# Editing an antibody Fv against a Pokkaliibacter DUF6916 family protein

An arginine on a loop of the target, a DUF6916 family protein from Pokkaliibacter, met two aspartates of the starting antibody Fv in salt bridges. These contacts, like every structure and binding effect described here, were predicted by computation and not measured.

Target sequence: MTIPVDLSIVSHEDFHKVLGNTFVVENTGIECTLTSVSARKPHPDLPRTPFSLTFTSNSKAILPQGTYHLINPDLPDLSIFIVPIKEEQTGIVYQAVFN

Starting Fv: VH: DVQLQESGPSLVKPSQTLSLTCSVTGDSVTSDEWSWIRKFPGNRLEYMGYVDLDGDTDYNPSLKSRISITRDTSKNQYYLDLNSVTTEDTATYYCANGQGQYWGQGTLVTVSA VL: DIVLTQSPATLSVTPGNSVSLSCRASQSINEGLHWYQQKSHESPRLLIKFTNKLESGIPSRFSGSGSGTDFTLSINSVETEDFGMYFCQQVYEEPRTFGGGTKLEIK

Predicted structure:
């Protein structure tokens, strides 16, 4: 039995530590690289600084937008909502947004 | 496929604002991070800053408040404004996407009286 | 700012031989290093992302290795089109910074 991870407790700094690392998208056969971590400007009324991530896959297969279990050994297992935002020559760029 | 092209003046006088345009084709200016980089005489490269997918910017502290990077989604362009230039701002200016996969051809801007 | 030191400044090589170019960071940047080639009168060309990920369309004779502070770009069996400038770039911490470059020239 897997304990759900509360995405409200992760920050852009957690992902910064694994920038450039490979994530496995569970049950898809697709791997992707965390290619950017972009923090927005902090706002004193927000519980955390908003940020966005891009993941770039090595496959031209397009995952429909949705929530996927992204696995990296240096992070707890996370269920992240990702959206395909563009096609590159060898893969697809996905965005995840955390408010 | 994706192509970037810089345009703007090649000669700017000291104390004026250097303004450059990057025209993007083959991709949307809202679908990537878009950067300005410059190369000084003597082969030194400086990363100037970027505008991200959400329209937020991050600037090299060495440029402080002199720099502004903006975008226009209807024209699919993004811009560099560098205020109060000096001869030390003479360089070849490049636009590029954030991952460095696509670059414009570069435009030499000379700052001279 | 993170300083990247590239060595040697100039490397002379006969086509067909293999070379290694060094980039050293002033602090750990994990895997956050890219490599570019720039030939005369051309724009930079991305070769390697994140230490060892070969960019699409780049010949497999190029490879990258290292981690932390010490990074290497390797070119197996240098070809005549490989001569030019090579720059490393760290993308770990803002502002992103470039190394001073290594000139690869024919011996």

Antibody residues are marked HC (heavy chain) or LC (light chain) and numbered sequentially along each chain. Unmarked residues belong to the target. Each variant was made from, and compared with, the best design at that point, called the template.

At the start, HC D54 and HC D56 paired with that arginine, R40, while HC D27 and HC D32 paired with K86. CDR-H3 reached T35 and E88. The light chain lay against H16, L19, G20, T33, T35 and Q89.

## 1. HC Q99L

HC Q99L, in CDR-H3, left predicted binding about the same. The glutamine had rested against the strand residue T35 and hydrogen-bonded to its backbone. Leucine, with no polar group on its side chain, only grazed T35. That hydrogen bond therefore seemed to add little net benefit. The template kept glutamine.

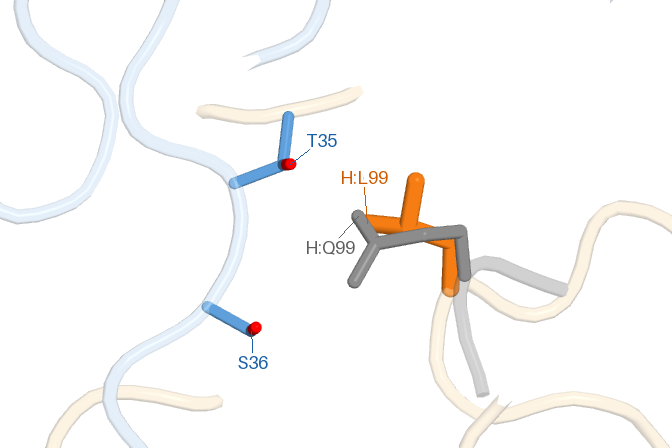
HC Q99L beside target T35 and S36, with the old side chain in gray, the new one in orange and target residues in blue. The close-ups each come from a single predicted structure, whose polar contacts are dashed; some don't hold up in repeat predictions, and the text doesn't count them.

## 2. HC D54S

With HC D54S in CDR-H2, the modelled interface neither improved nor deteriorated. The aspartate's salt bridge to R40 disappeared, and the small, neutral serine found no lasting contact. The other partner of R40, HC D56, may have been enough to balance its charge. The edit was not carried forward.

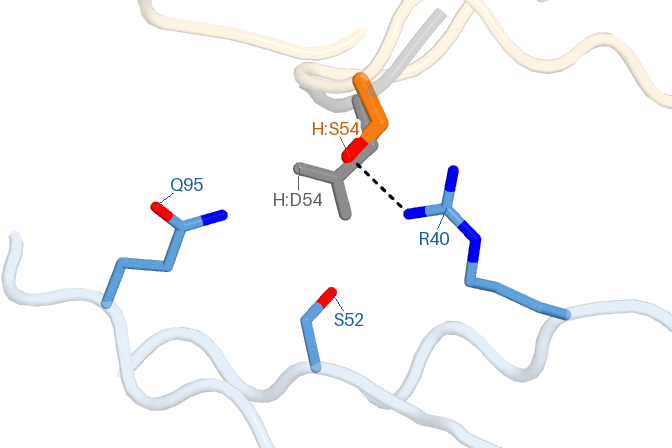
HC D54S with target R40, S52 and Q95.

## 3. HC D56Y

The CDR-H2 variant HC D56Y was predicted to bind about as tightly as the template. Tyrosine lay against R40 in place of the salt bridge, and HC Q99 lost its packing against T35. Aromatic rings can sit well on arginine, so one useful contact may have replaced another. The template stayed as it was.

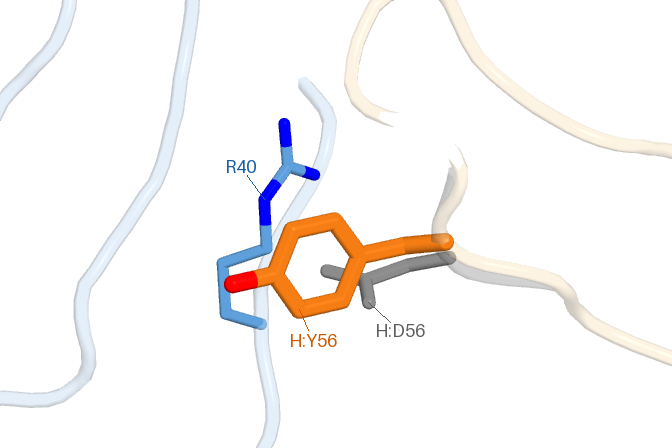
HC D56Y next to target R40.

## 4. HC Q99N

Shortening the CDR-H3 glutamine through HC Q99N made the modelled interface deteriorate. Asparagine gave up both contacts with T35 and hydrogen-bonded to E88, while HC Q101 lost its own bond to E88. Since leucine had let go of T35 at no clear cost, the rearrangement around E88 was the likelier cause. Glutamine stayed.

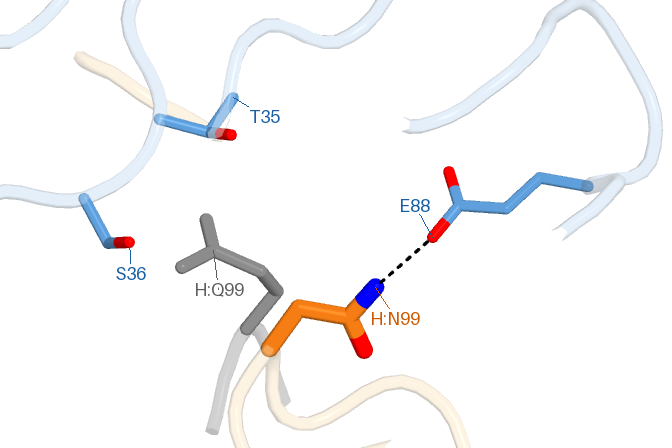
HC Q99N with target T35, S36 and E88.

## 5. HC S31T

The variant carrying HC S31T, in CDR-H1, was predicted to bind more tightly. Serine had only brushed I85 and K86, whereas threonine packed against K86. Its extra methyl group probably met the hydrocarbon part of the lysine, adding nonpolar contact to a residue already held by salt bridges. This variant became the template.

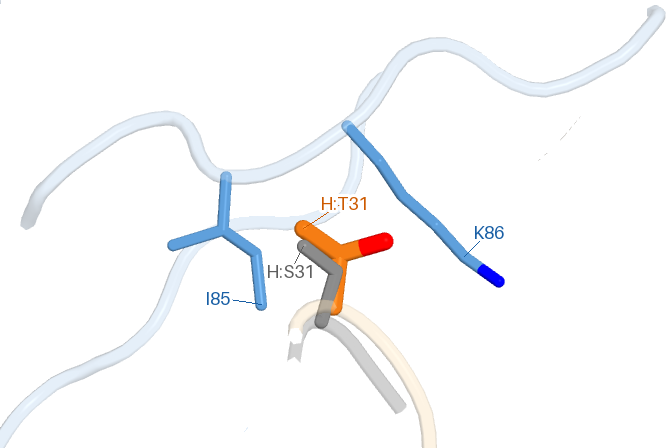
HC S31T alongside target I85 and K86.

## 6. LC F50I

The modelled interface deteriorated sharply with LC F50I in CDR-L2. Phenylalanine had covered L19, G20, T33 and T35, a patch where glycine's lack of a side chain can let a flat ring approach the backbone. With isoleucine, the Fv could not be placed reliably on the target, suggesting that hydrophobicity alone was insufficient. The edit was dropped.

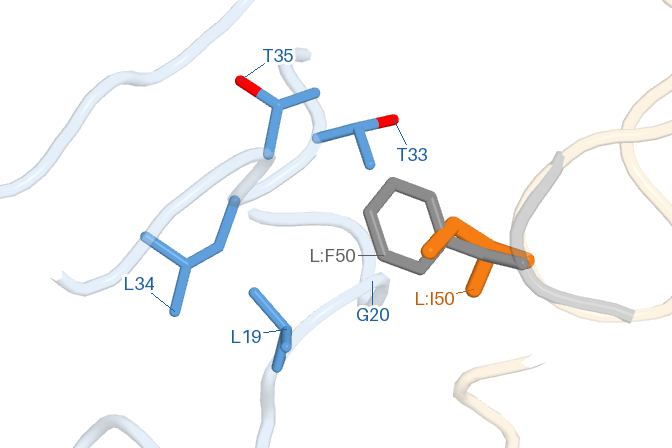
LC F50I, laid onto the template's pose, with target L19, G20, T33, L34 and T35.

## 7. LC F50T

LC F50T, at the same position, was predicted to bind far more weakly. Threonine is small, branched and partly polar, and probably could not span the surface from L19 to T35 as the ring had. No trustworthy arrangement of the complex emerged, so its contacts were unknown. The template retained phenylalanine.

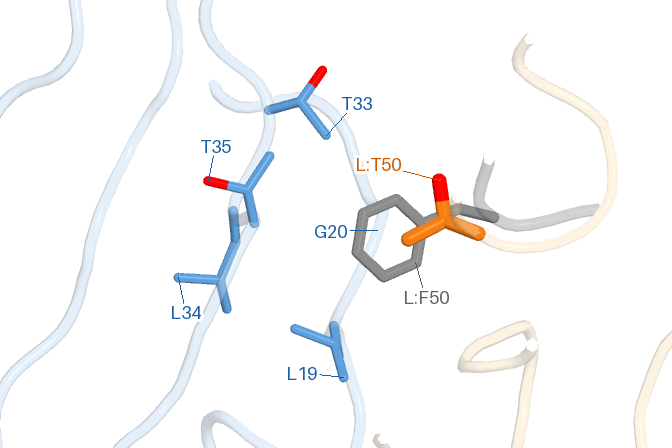
LC F50T with target L19, G20, T33, L34 and T35.

## 8. LC N30Y

LC N30Y, in CDR-L1, improved the modelled interface. Asparagine had hardly reached the helical residues H16 and K17, but the larger tyrosine settled against K17, plausibly with its ring along the lysine's carbon chain.

New packing also appeared between LC Y92 and K17, HC L53 and T54, and HC D56 and R40, although HC Q101 lost its hydrogen bond to E88. The benefit may thus have been spread over both chains. The edit joined HC S31T in the template.

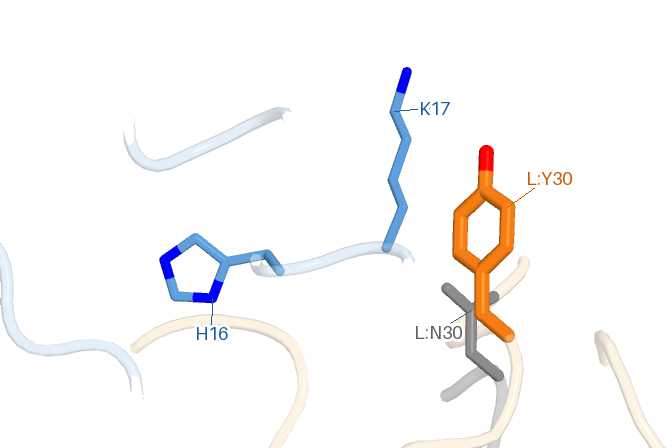
LC N30Y beside target H16 and K17.

## 9. LC F50W

Enlarging the CDR-L2 ring with LC F50W gave a variant predicted to bind much more weakly. Tryptophan kept the template's contacts with L19, G20 and T35 and also reached T33. However, HC D52 lost a hydrogen bond to S38, and the packing of HC L53 against T54 and HC D56 against R40 disappeared. The bulkier ring may have shifted the whole Fv enough to loosen CDR-H2. It was not kept.

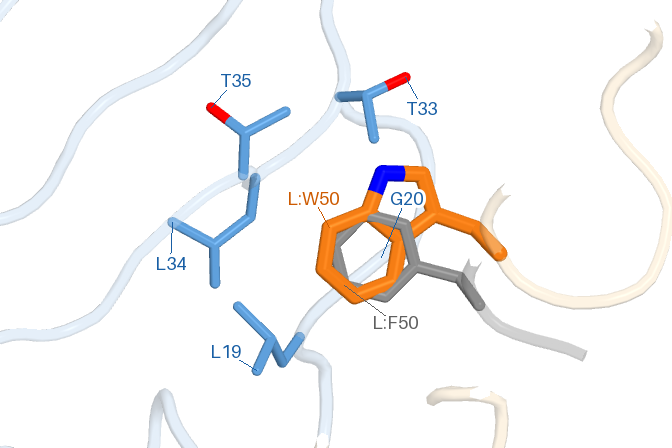
LC F50W among target L19, G20, T33, L34 and T35.

## 10. LC Y92D

After LC Y92D in CDR-L3, the modelled interface deteriorated. Aspartate preserved the hydrogen bond from this position's backbone to H16, but lost the tyrosine's packing against H16 and K17. The ring's coverage of the helix therefore appeared to matter in its own right, and tyrosine remained in the template.

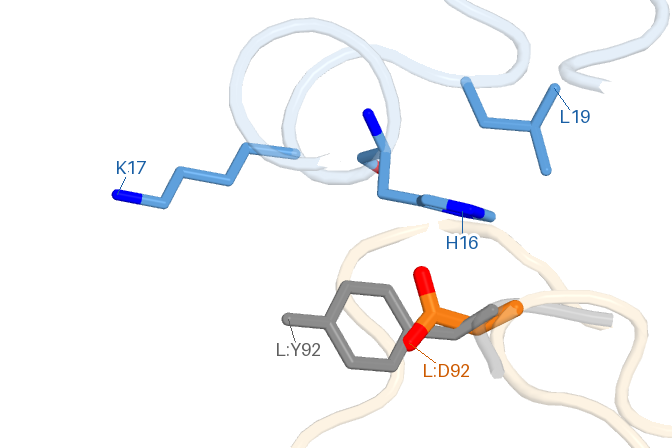
LC Y92D with target H16, K17 and L19.

## 11. HC T31D

The CDR-H1 variant HC T31D was predicted to bind more weakly. Where threonine had packed against K86, aspartate merely skimmed I85 and K86 and formed no salt bridge. The contacts of HC L53 with T54 and LC Y92 with K17 were also lost. With HC D27 and HC D32 already nearby, K86 probably had more use for nonpolar contact than for a third acid. Threonine stayed.

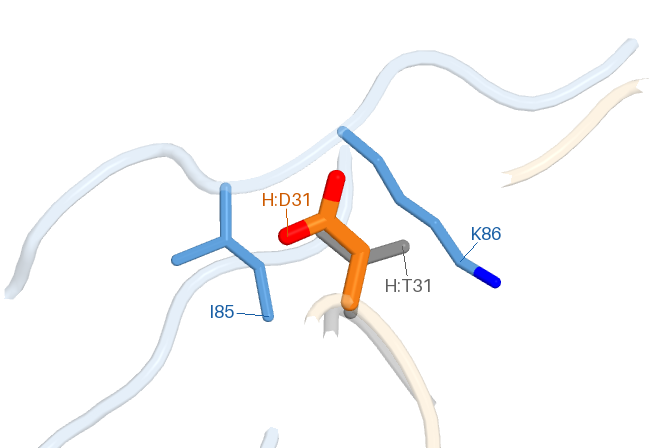
HC T31D near target I85 and K86.

## 12. LC F50V

LC F50V caused a large deterioration of the modelled interface. The CDR-L2 ring had rested on L19, G20 and T35, and with valine no dependable binding position was found. Like isoleucine, valine branches close to the backbone and offers no flat face, which may explain their similar results. The template was unchanged.

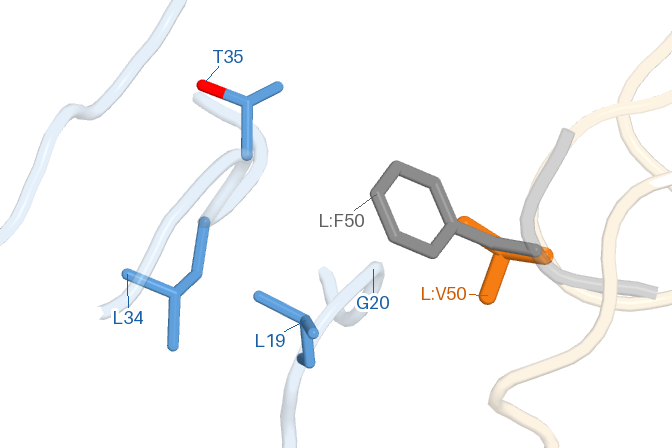
LC F50V, superimposed on the template's pose, with target L19, G20, L34 and T35.

## 13. LC Y30S

With LC Y30S in CDR-L1, the Fv was predicted to bind more weakly. Serine made only glancing contact with K17, much like the original asparagine. LC Y92 also came off K17, HC D56 stopped packing against R40, and HC D52 lost its bond to S38. This partial reversal of variant 8 suggested that a large side chain here helped seat both chains. Tyrosine was retained.

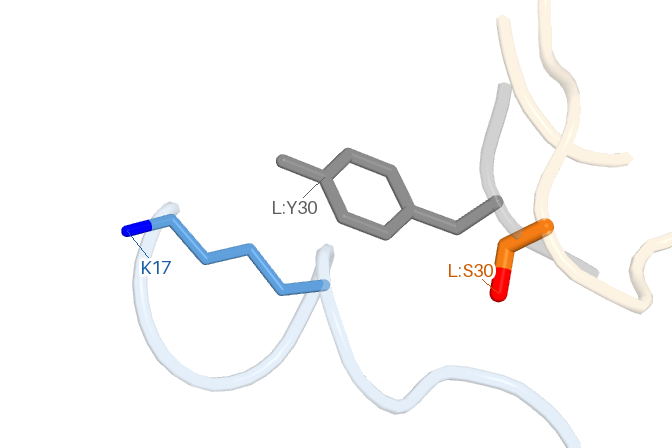
LC Y30S next to target K17.

## 14. LC F50S

The LC F50S variant was predicted to bind far more weakly. Serine offered little nonpolar surface to replace the CDR-L2 ring over L19, G20 and T35, the probable reason for the loss. The modelled complex was too uncertain for new contacts to be read from it, and the edit was set aside.

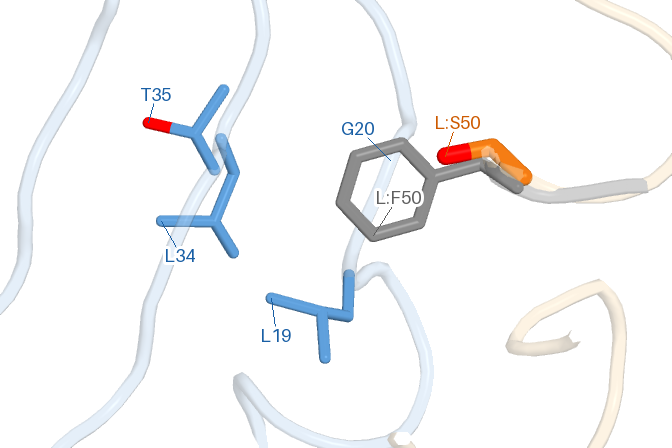
LC F50S, placed in the template's pose, with target L19, G20, L34 and T35.

## 15. LC E31K

The modelled interface improved with LC E31K, a charge reversal in CDR-L1. Glutamate had made only marginal contact with L19 and N21, whereas lysine hydrogen-bonded to N21. Its long, flexible side chain ends in a hydrogen-bond donor, which apparently suited this strand residue, though the effects of the bond and the changed charge could not be separated. The edit entered the template.

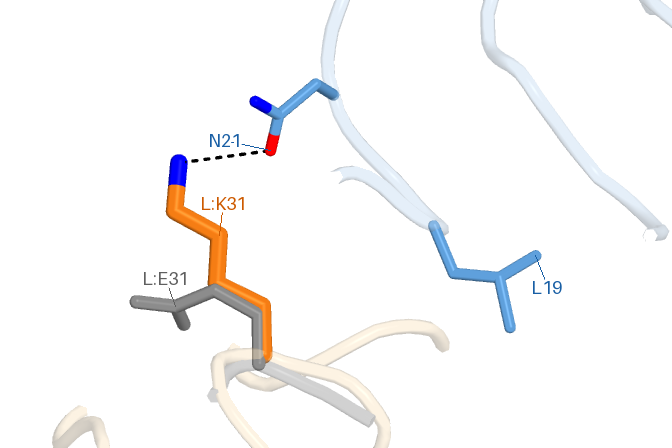
LC E31K beside target L19 and N21.

## 16. LC Y30L

LC Y30L, in CDR-L1, yielded an Fv predicted to bind more weakly. Leucine still packed against K17, and HC D54 gained packing against R40, but HC D52 lost its hydrogen bond to S38. These contacts did not clearly explain the result, although a broad ring may fit the lysine better than a branched chain. The template kept tyrosine.

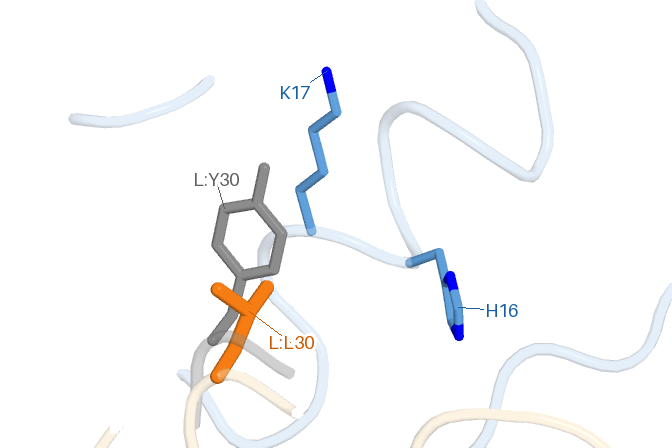
LC Y30L alongside target K17.

## 17. LC F50S

When LC F50S was repeated on the template containing LC K31, the modelled interface again deteriorated severely. Phenylalanine had covered L19, G20, T33 and T35, and the serine variant had no reliable placement. The new bond to neighbouring N21 evidently could not make up for the missing ring. Phenylalanine stayed.

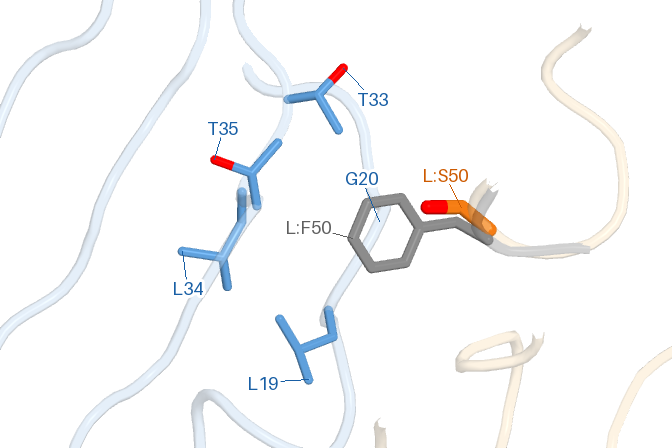
LC F50S, overlaid on the template's pose, with target L19, G20, T33, L34 and T35.

## The final design

Final Fv: VH: DVQLQESGPSLVKPSQTLSLTCSVTGDSVTTDEWSWIRKFPGNRLEYMGYVDLDGDTDYNPSLKSRISITRDTSKNQYYLDLNSVTTEDTATYYCANGQGQYWGQGTLVTVSA VL: DIVLTQSPATLSVTPGNSVSLSCRASQSIYKGLHWYQQKSHESPRLLIKFTNKLESGIPSRFSGSGSGTDFTLSINSVETEDFGMYFCQQVYEEPRTFGGGTKLEIK

The best design was variant 15, which combined HC S31T, LC N30Y and LC E31K. It was predicted to bind far more tightly than the starting Fv, with moderate confidence in the modelled interface. Each retained edit turned a marginal contact into a definite one.

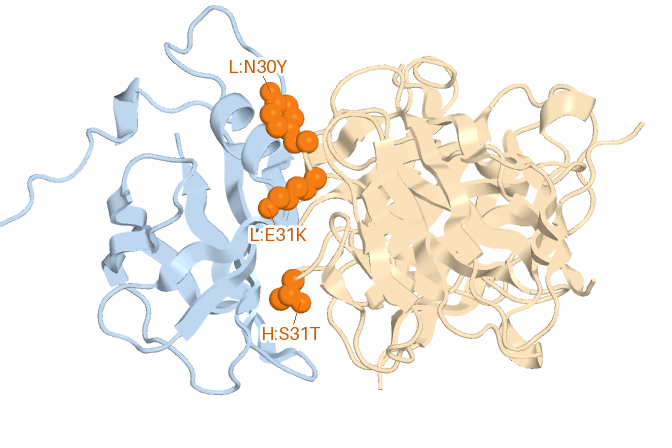
The whole final complex, with the target in pale blue, the Fv in pale orange and side chains that differ from the start as orange spheres.

## What this target wants from a binder

The predictions most strongly favored phenylalanine at LC 50, over L19, G20, T33 and T35. They also favored tyrosines at LC 30 and LC 92 against the helix bearing H16 and K17, and lysine at LC 31 to hydrogen-bond with N21.

On the heavy chain, they favored threonine at HC 31 against K86, beside the salt bridges from HC D27 and HC D32, which were never edited. At R40, either HC D54S or HC D56Y was tolerated alone, but removing both acids was not tested. The bond from HC D52 to S38 vanished in several variants with weaker predicted binding and may be worth preserving. HC 99 accepted glutamine or leucine.

Above all, the predictions argued against replacing LC F50, whether with a small polar residue, a branched hydrophobic one or the larger tryptophan. They also disfavored serine or leucine at LC 30, aspartate at LC 92 or HC 31, and asparagine at HC 99. Beside K17 and K86, well-fitted packing was favored over added negative charge.